The target is the ArnR1-like winged helix-turn-helix domain-containing protein from Planctomycetia.

Target sequence: MNRLLPKPQRSVLRTFHQYLMEPREMLCFWGAGWDKHHLALEELVEKELLVREKRPGAYSLTKAGFEMMRECERTGA

Starting nanobody, with residues numbered sequentially along the chain as in the target: DVQLVESGGGLVQPGGSLRLSCAASESIVSTENMAWYRQGPGEQRELVAVIFARGLIEYADSVKGRFTISRDNAKNMVYLLMSNLRPEDTAVYYCNRLSGTPWGQGTQVTVSS

Predicted starting complex, target first:
Amino acid sequence: MNRLLPKPQRSVLRTFHQYLMEPREMLCFWGAGWDKHHLALEELVEKELLVREKRPGAYSLTKAGFEMMRECERTGA
Amino acid sequence: DVQLVESGGGLVQPGGSLRLSCAASESIVSTENMAWYRQGPGEQRELVAVIFARGLIEYADSVKGRFTISRDNAKNMVYLLMSNLRPEDTAVYYCNRLSGTPWGQGTQVTVSS
Repeated sequence: MNRLLPKPQRSVLRTFHQYLMEPREMLCFWGAGWDKHHLALEELVEKELLVREKRPGAYSLTKAGFEMMRECERTGA
Repeated sequence: DVQLVESGGGLVQPGGSLRLSCAASESIVSTENMAWYRQGPGEQRELVAVIFARGLIEYADSVKGRFTISRDNAKNMVYLLMSNLRPEDTAVYYCNRLSGTPWGQGTQVTVSS
């Protein structure tokens, strides 16, 4: 399978998909979820696919992040 | 609805190069996230490269270092420069907005010795 994003970053986007997140909706990461995902979360912020919100551990999808999330789910079967 | 016309495909030997072009019927190339996809025989259409409206570019692992996506906002065009082509790059190539519809006809790229 041909992938644009590394598996850790795709795992974060899948988490947003599992919670049915739309752009600008915040999803909070803490505890084990933070430990698992924090590097990928910051990498996705650097790529402008997520926004780091002011609330600690909270991130939201950009339009581009939402579109990439949908592409990952379409091809991730 | 936006019409998308892909061109520039053809038959090429392994190691060869091709430049694909995508013309959009509306001025969307500067404001939308634009992508190239490809679909090989019996396969799902897969994302190959993205140029985001803000300028960030991402490539599929299998094409990094060989393919270059670009755009010309004034001409409302998106391009895909393909170098060092391999038989596994054989596919119909499509352009679109990221996660967009509808699709154009695509342009066939065949890499064969």

The structures and the changes in binding described here are all computed predictions, not measurements.

The first trial makes the substitution Leu98Ile, which is likely a setback against the starting design. Residue 98 sits in CDR3, where the leucine packs against Glu67, Met68 and Glu71 of the target. The isoleucine keeps only the contact with Glu67. Elsewhere, the binder's Gln44 loses its side-chain hydrogen bond to the backbone of the target's Arg74, and Leu47 no longer touches Glu71. Small new contacts from Glu58 to the target's Leu4 and from Ala60 to its Asn2 appear. Isoleucine is as greasy as leucine but branches differently, so the loss probably reflects shape rather than polarity. The starting design remains the current lead.

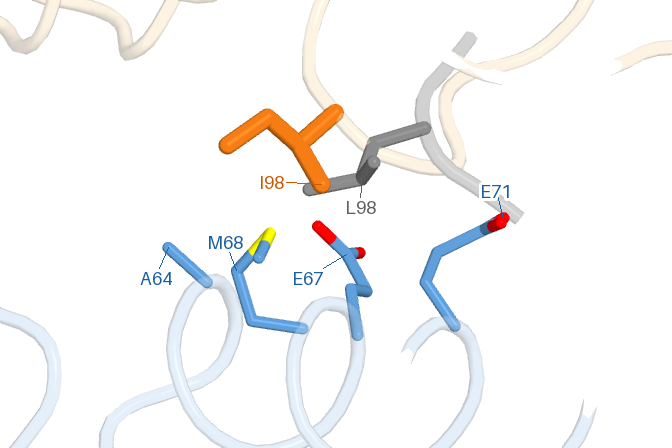
Close-up of Leu98Ile, with the old side chain in gray, the new one in orange and the target's Ala64, Glu67, Met68 and Glu71 in blue. Each close-up shows one of several predicted models, with close polar atoms joined by dashes; the text counts only contacts that most of the models share.

The second trial makes the substitution Arg54Asn. Computationally, the binder carrying it binds far less favorably than the current lead. Arg54 lies in CDR2 and forms a salt bridge with the target's Glu48. With asparagine there, the modelling no longer settles on a trustworthy arrangement of the two proteins, so there are no new contacts to read. Asparagine is shorter and uncharged, and the likely cost is the lost attraction to Glu48. The lead is unchanged.

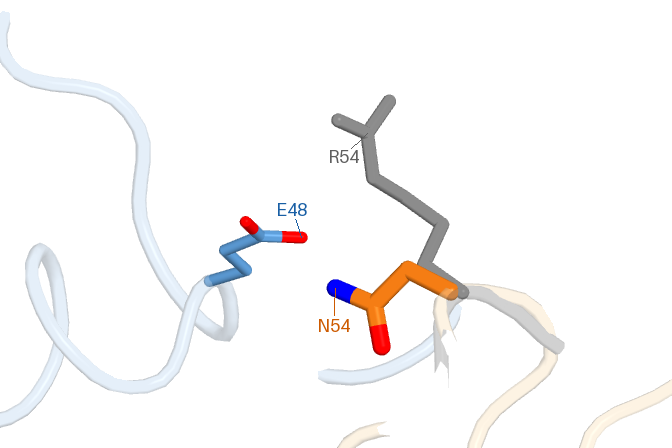
Close-up of Arg54Asn laid onto the earlier design's pose, with the target's Glu48.

The third trial combines Glu58Arg + Leu98Ile + Ser99Asp. Should the binder carry all three, its affinity for the target is predicted to fall steeply. In the current lead, Glu58 in CDR2 forms a salt bridge with the target's Lys47. In CDR3, Leu98 has the packing described above, while Ser99 packs on Glu67 and hydrogen-bonds to both Glu67 and Glu71. The triple variant has no reliable predicted pose. Charge offers a plausible reason: Arg58 would face a lysine, and Asp99 would sit among glutamates. The trial can't say how much each substitution contributes, and none is kept.

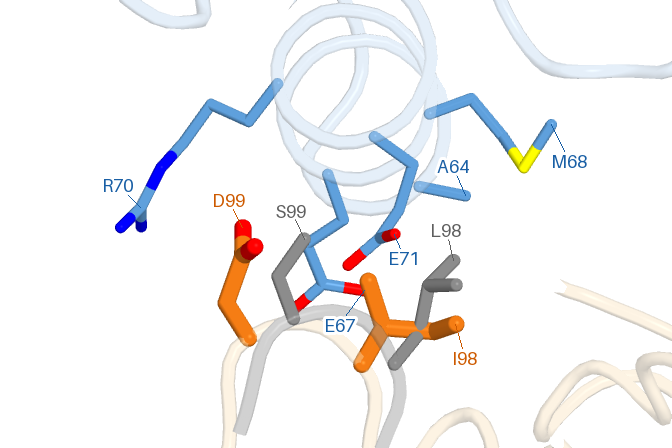
Close-up of Ser99Asp and Leu98Ile laid onto the earlier design's pose, with the target's Ala64, Glu67, Met68, Arg70 and Glu71.

The fourth trial makes the substitution Gly100Pro, likely an improvement on the current lead. Gly100, near the end of CDR3, has no lasting contact with the target, whereas the proline packs against Glu67. CDR2 also gains contacts: Phe52 reaches the target's Lys47, Leu56 its Glu46, and Glu58 its Leu4. In exchange, CDR1 gives up the salt bridge between Glu32 and the target's Lys63, along with Asn33's hydrogen bond to Glu67. Glu32 also moves out of the neighborhood of Glu67, whose like charge it had been close to. Proline is bulkier and more rigid than glycine, which may help the loop hold a useful shape. Pro100 is carried forward in the new lead.

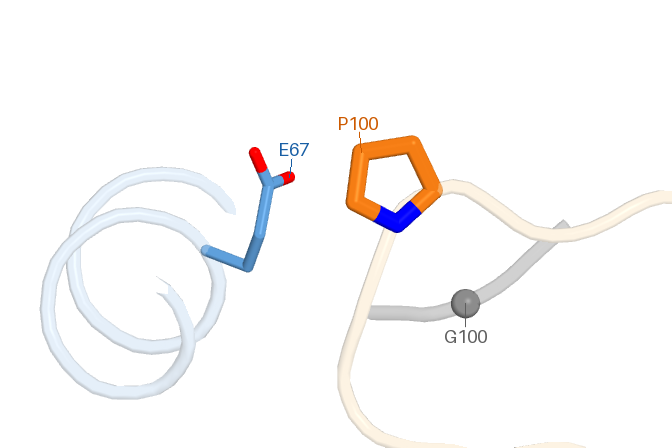
Close-up of Gly100Pro, with the old binder laid onto the new pose and the target's Glu67 shown.

The fifth trial returns to Leu98Ile, now alongside Pro100. Computationally, the binder carrying it binds about as well as the current lead. In this lead Leu98 packs only on the target's Met68, and isoleucine touches both Met68 and Ala64. Ser99 gains a side-chain hydrogen bond to the backbone of Ala64, while Glu58 loses its packing on Lys47. These small gains and losses plausibly cancel. The same exchange looked worse before Pro100 was present, so its effect seems to depend on the surrounding loop. Leu98 stays in the lead.

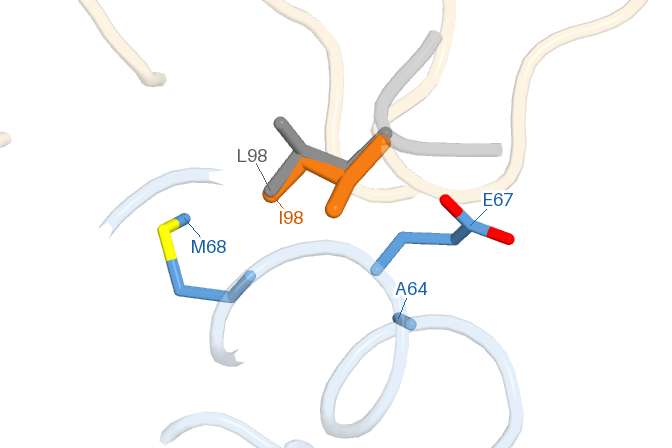
Close-up of Leu98Ile, with the target's Ala64, Glu67 and Met68.

The sixth trial pairs Glu58Asp + Tyr59Ser, both in CDR2. Should the binder carry them, its affinity for the target is expected to fall sharply. Glu58 packs on the target's Leu4, Pro6 and Lys47 and holds a salt bridge with Lys47. Aspartate keeps the salt bridge and the contact with Leu4 but loses the rest. Tyr59 makes only light contact with the target's Arg3 and Leu4, and serine does the same. Pro100 also comes away from Glu67. Aspartate's shorter side chain may explain the thinner packing, but the two substitutions can't be separated. The lead keeps Glu58 and Tyr59.

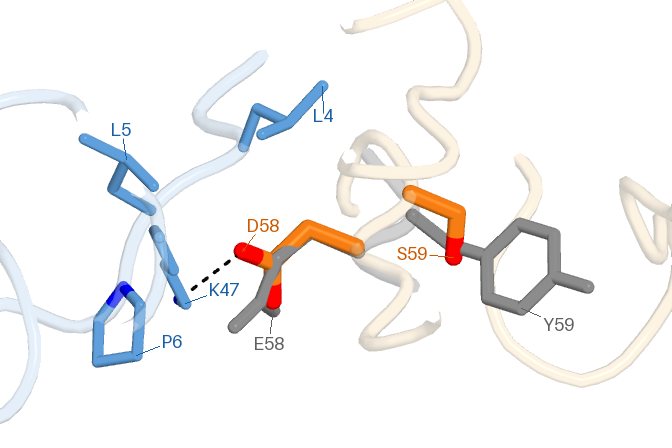
Close-up of Glu58Asp and Tyr59Ser, with the target's Leu4, Leu5, Pro6 and Lys47.

The seventh trial pairs Leu56Ile + Glu58Asn, likely a severe setback. Leu56, also in CDR2, packs on the target's Glu46 and Lys47, next to the place where Glu58 meets Lys47. No dependable pose emerges for the double variant. Asparagine carries no charge to pair with Lys47, which is a reasonable partial explanation, though the share owed to isoleucine is unknown. Neither substitution is kept.

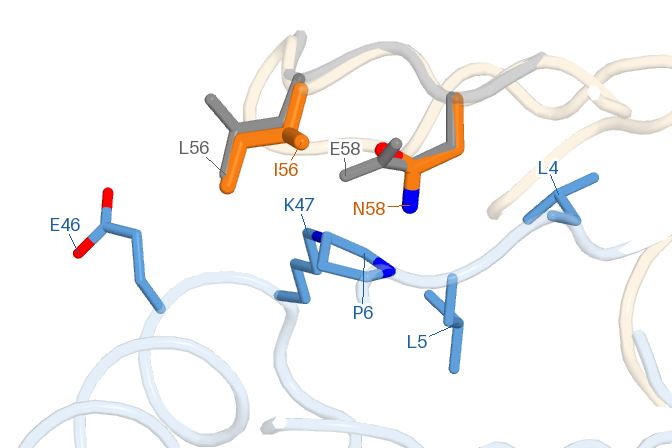
Close-up of Glu58Asn and Leu56Ile laid onto the earlier design's pose, with the target's Leu4, Leu5, Pro6, Glu46 and Lys47.

The eighth trial makes three CDR2 substitutions, Phe52Ile + Leu56Trp + Tyr59Phe. Computationally, the binder carrying them binds far less favorably than the current lead. Phe52 packs on the target's Lys47 and Leu49, but Ile52 touches Ala64 instead. Trp56 trades Leu56's contact with Glu46 for one with Leu49, and Phe59 keeps only a light touch on Leu4. CDR1 regains its salt bridge to Lys63 and its hydrogen bond to Glu67, and Leu98 now packs on Glu67. Against that, Glu58 loses its packing on Lys47, Asp61 its packing on Arg3, and Pro100 its contact with Glu67. The altered side-chain sizes probably shift the binder across the surface, but the contacts don't show which substitution matters most. The lead stands.

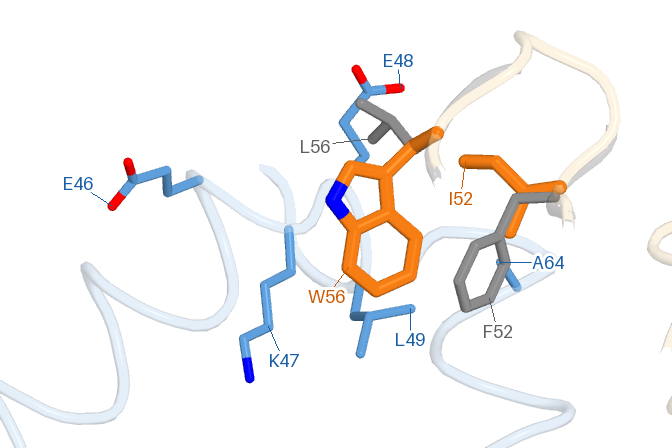
Close-up of Leu56Trp and Phe52Ile, with the old binder laid onto the new pose and the target's Glu46, Lys47, Glu48, Leu49 and Ala64 shown.

The ninth trial makes the substitution Asn33Asp in CDR1. Should the binder carry it, its affinity for the target is predicted to fall by a large margin. Asn33 only grazes the target's Lys47, Leu49 and Ala64, yet the aspartate variant has no pose the modelling can support. The substitution adds a negative charge to a region of the target that includes Glu48 and Glu67, so repulsion is a possible cause, even with Lys47 nearby. Asn33 remains.

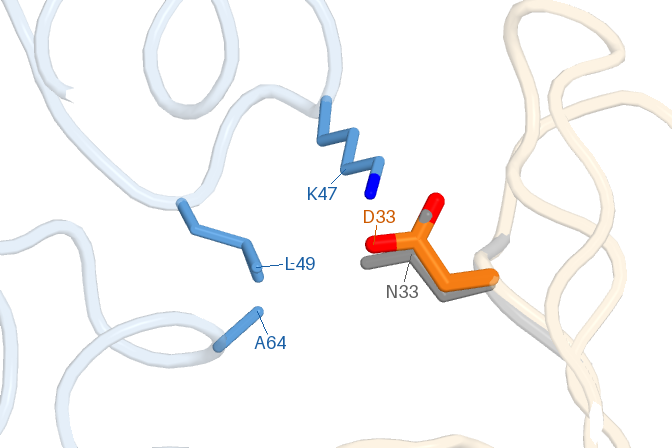
Close-up of Asn33Asp laid onto the earlier design's pose, with the target's Lys47, Leu49 and Ala64.

The tenth trial makes the substitution Ala53Arg in CDR2, which is likely a wash. Ala53 lies close to the target's Glu48 but contributes little. Arginine forms a salt bridge with that glutamate, while Pro100 loses its packing on Glu67. The new charge pairing may simply be offset by the lost contact, particularly as Arg54 already engages Glu48. The substitution isn't carried forward on this result.

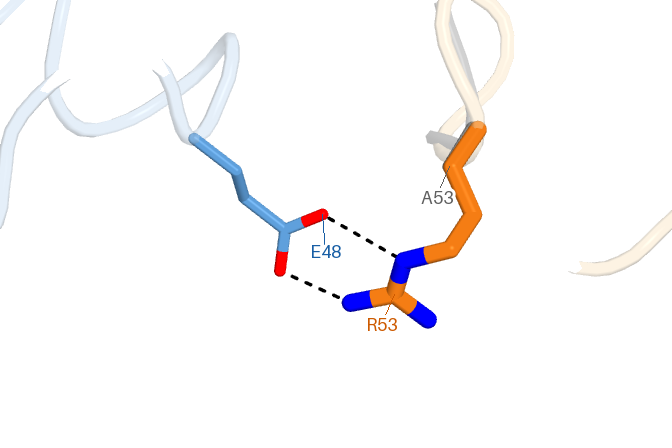
Close-up of Ala53Arg, with the target's Glu48.

The eleventh trial combines Ala53Arg + Leu98Ile. Computationally, the binder carrying both binds more favorably than the current lead. Arg53 again forms a salt bridge with the target's Glu48, and Ile98 packs on Met68 just as Leu98 did. Each substitution alone looks neutral in this background, so the predicted benefit belongs to the pair. One difference from Arg53 alone is that no loss of Pro100's contact with Glu67 is seen here, but the contacts don't fully explain the gain. Arg53 and Ile98 both join Pro100 in the new lead.

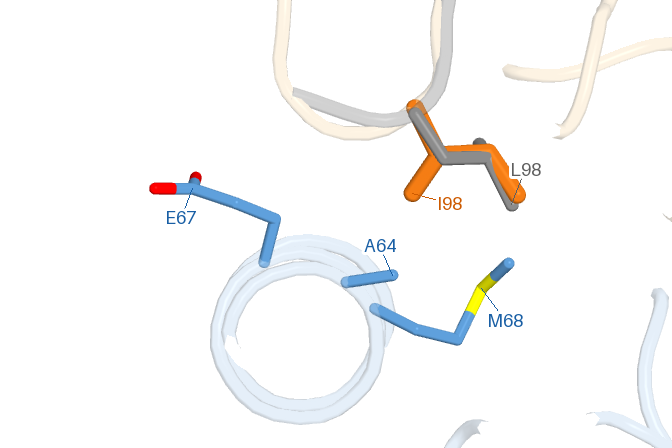
Close-up of Leu98Ile, with the target's Ala64, Glu67 and Met68.

The twelfth trial makes the substitution Tyr59Trp. Should the binder carry it, its affinity for the target is expected to drop substantially. Tryptophan makes the same faint contacts with the target's Arg3 and Leu4 as tyrosine does. The losses lie elsewhere: the binder's Glu46 stops packing on the target's Asn2, and Pro100 leaves Glu67. Tryptophan's extra bulk may disturb how CDR2 sits, though the contacts account poorly for so large an effect. Tyr59 is retained.

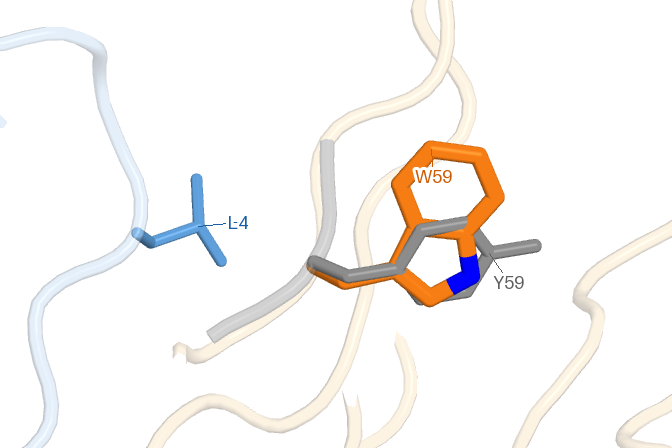
Close-up of Tyr59Trp, with the target's Leu4.

The thirteenth trial pairs Arg53Ser + Ile98Leu, likely a setback. Ser53 replaces the salt bridge to the target's Glu48 with a hydrogen bond to the same residue. Leu98 packs on Met68, as Ile98 does. The visible change is therefore at position 53, where a neutral side chain probably holds the glutamate less strongly than a charged one. Because the substitutions came together, that remains a suggestion. Arg53 and Ile98 stay.

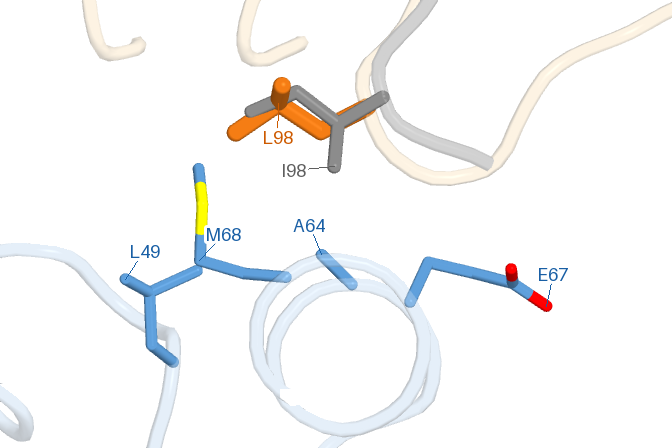
Close-up of Ile98Leu, with the target's Leu49, Ala64, Glu67 and Met68.

The fourteenth trial combines Glu58Asp + Ile98Pro + Pro100Gly. Computationally, the binder carrying all three binds far less favorably than the current lead. Asp58 keeps its salt bridge with the target's Lys47 and packs on Leu4 and Leu5, but it loses contact with Pro6 and its packing on Lys47. Pro98 still packs on Met68, while Gly100 gives up Pro100's contact with Glu67. The shorter acid and the missing proline both plausibly weaken the fit, though their shares can't be assigned. None of the three is adopted.

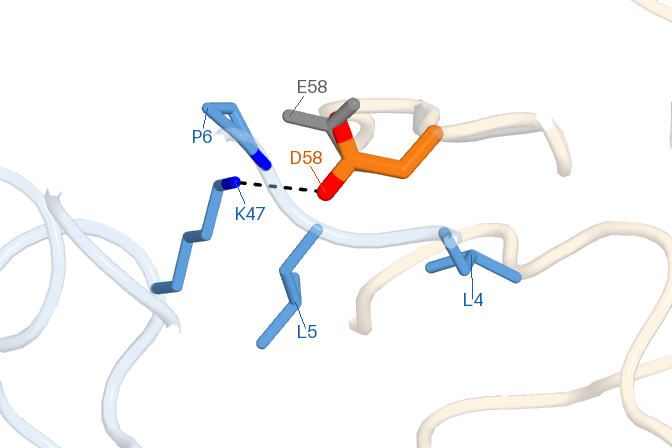
Close-up of Glu58Asp, with the target's Leu4, Leu5, Pro6 and Lys47.

The fifteenth trial makes the substitution Ser99Gly in CDR3. Should the binder carry it, its affinity for the target is predicted to rise. In the current lead, Ser99 lightly touches the target's Lys63, Ala64 and Glu67, and glycine touches only Glu67. Its neighbor Ile98 now packs on Glu67 as well as Met68, and Phe52 reaches Met68, though Leu47 loses that residue. Removing a small polar side chain may let the greasier neighbors settle closer. Gly99 is carried forward.

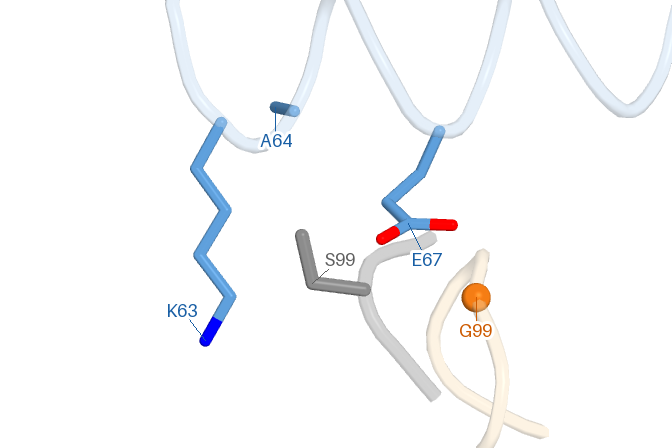
Close-up of Ser99Gly, with the target's Lys63, Ala64 and Glu67.

The sixteenth trial makes the substitution Glu58Gly, likely a severe setback. It removes the whole side chain that packs on the target's Leu4, Pro6 and Lys47 and forms the salt bridge with Lys47. No credible pose remains. Since this is the only substitution, the predicted loss can be assigned to position 58, and the missing charge and packing are the probable reasons. Glu58 is kept.

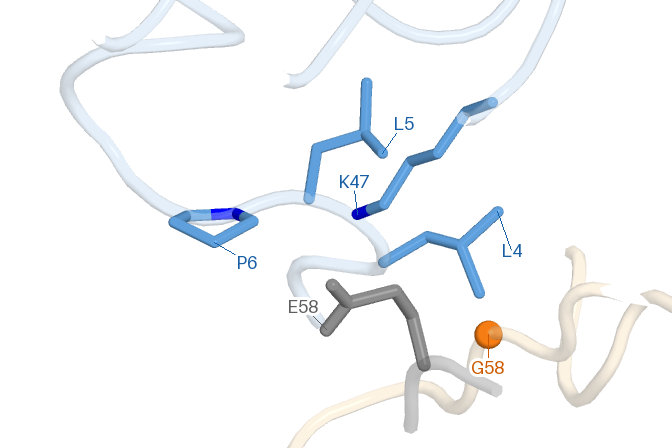
Close-up of Glu58Gly, with the target's Leu4, Leu5, Pro6 and Lys47.

The seventeenth trial combines Asn33Ser + Arg54Lys + Thr101Gly. Computationally, the binder carrying them binds more favorably than the current lead. Ser33 grazes the target's Lys47 instead of Leu49 and Ala64. Lys54 still packs on Glu48 but no longer forms a salt bridge, leaving that role to Arg53. Position 101, at the end of CDR3, has no lasting contact with either residue. Leu47 recovers its packing on Met68, while Phe52 loses its own. Lysine at least preserves the positive charge near Glu48, but these contacts don't explain the improvement, and no single substitution can be credited. All three enter the new lead.

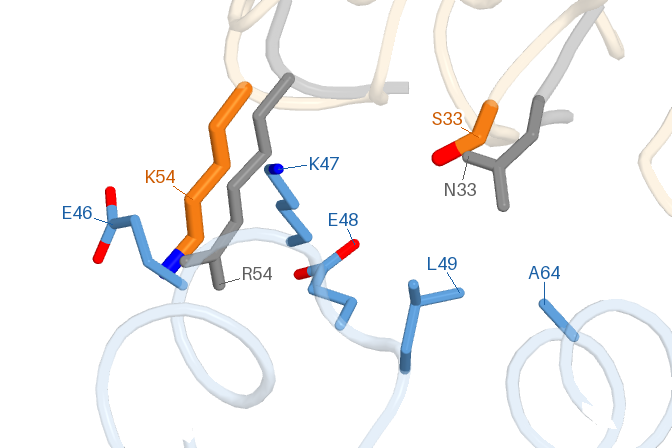
Close-up of Arg54Lys and Asn33Ser, with the target's Glu46, Lys47, Glu48, Leu49 and Ala64.

The eighteenth trial combines Phe52Leu + Tyr59Asp + Gly99Tyr. Should the binder carry them, its affinity for the target is predicted to fall heavily. Phe52 packs on the target's Lys47 and Leu49, Tyr59 brushes Arg3 and Leu4, and Gly99 lies lightly against Glu67. The triple variant yields no pose worth interpreting. A large tyrosine in place of glycine could crowd CDR3, but the other two substitutions may matter just as much. The lead is unchanged.

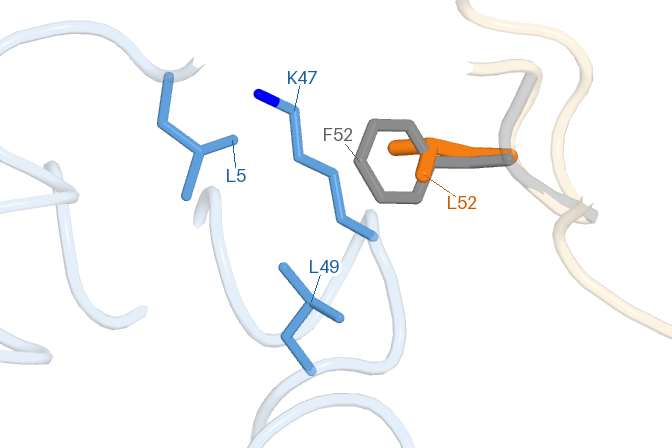
Close-up of Phe52Leu laid onto the earlier design's pose, with the target's Leu5, Lys47 and Leu49.

The nineteenth trial combines Val50Leu + Arg53Trp + Tyr59Leu, likely a severe setback. Leu50 packs on the target's Leu4 as Val50 does, and Leu59 makes the same slight contacts with Arg3 and Leu4 as Tyr59. Trp53 packs on Glu48 but can't replace arginine's salt bridge. Ala60 gains a contact with Leu4, and Glu58 loses Pro6. The missing positive charge is the clearest chemical change, though it needn't account for the whole effect. None of the three is carried forward.

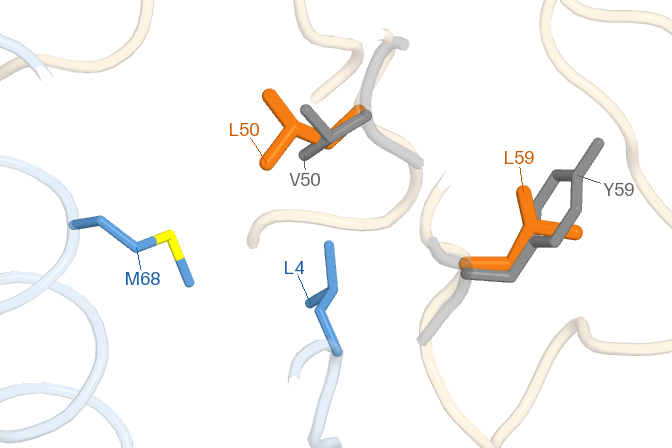
Close-up of Val50Leu and Tyr59Leu, with the target's Leu4 and Met68.

The best design overall is therefore the lead established in the seventeenth trial. It carries Asn33Ser, Ala53Arg, Arg54Lys, Leu98Ile, Ser99Gly, Gly100Pro and Thr101Gly, and is predicted to bind far better than the starting nanobody.

Best design: DVQLVESGGGLVQPGGSLRLSCAASESIVSTESMAWYRQGPGEQRELVAVIFRKGLIEYADSVKGRFTISRDNAKNMVYLLMSNLRPEDTAVYYCNRIGPGPWGQGTQVTVSS

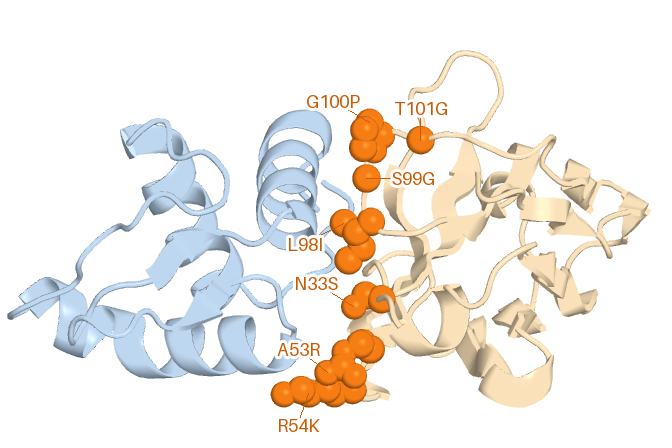
The whole final complex, with the target in pale blue, the binder in pale orange and the side chains that differ from the start as orange spheres.

For this target, the predictions favor a CDR2 that matches the charges on and beside the helix containing Glu46 and Lys47. Position 58 wants a glutamate, long enough to pack on Leu4, Pro6 and Lys47 while pairing with the lysine. Glycine there is predicted to be very costly on its own, and aspartate, asparagine and arginine appear only in combinations that fare badly. Opposite Glu48, the binder wants positive charge. Arginine at position 53 suits this role, with lysine accepted at 54 once Arg53 is present. Asparagine at 54, tried when position 53 was still alanine, is predicted to be very damaging.

Around those charges, the predictions favor keeping Phe52 and Leu56 for packing and Tyr59 despite its faint contacts. Tryptophan at 59 does badly alone; the other replacements at these three positions were tested only in groups, so the case against each is weaker. In CDR1, aspartate at 33 is best avoided, while serine is acceptable in the company it was tried in.

CDR3 wants a compact, mostly nonpolar surface against Glu67 and Met68. Proline at 100 and glycine at 99 are each favored by a trial of their own. Isoleucine at 98 depends on context: unfavorable at first, neutral beside Pro100, and part of a favorable pair with Arg53. Aspartate or tyrosine at 99 is a poor bet, though neither was tested alone.

Finally, the framework deserves protection. Leu47 packs on Leu4, Met68 and Glu71, while Gln44 and Arg45 hydrogen-bond to the target's Arg74. The binder's Glu46, Asp61 and Ser62 hold the target's N-terminal stretch at Asn2 and Arg3. None of these six was varied, so their importance is inferred from their contacts alone.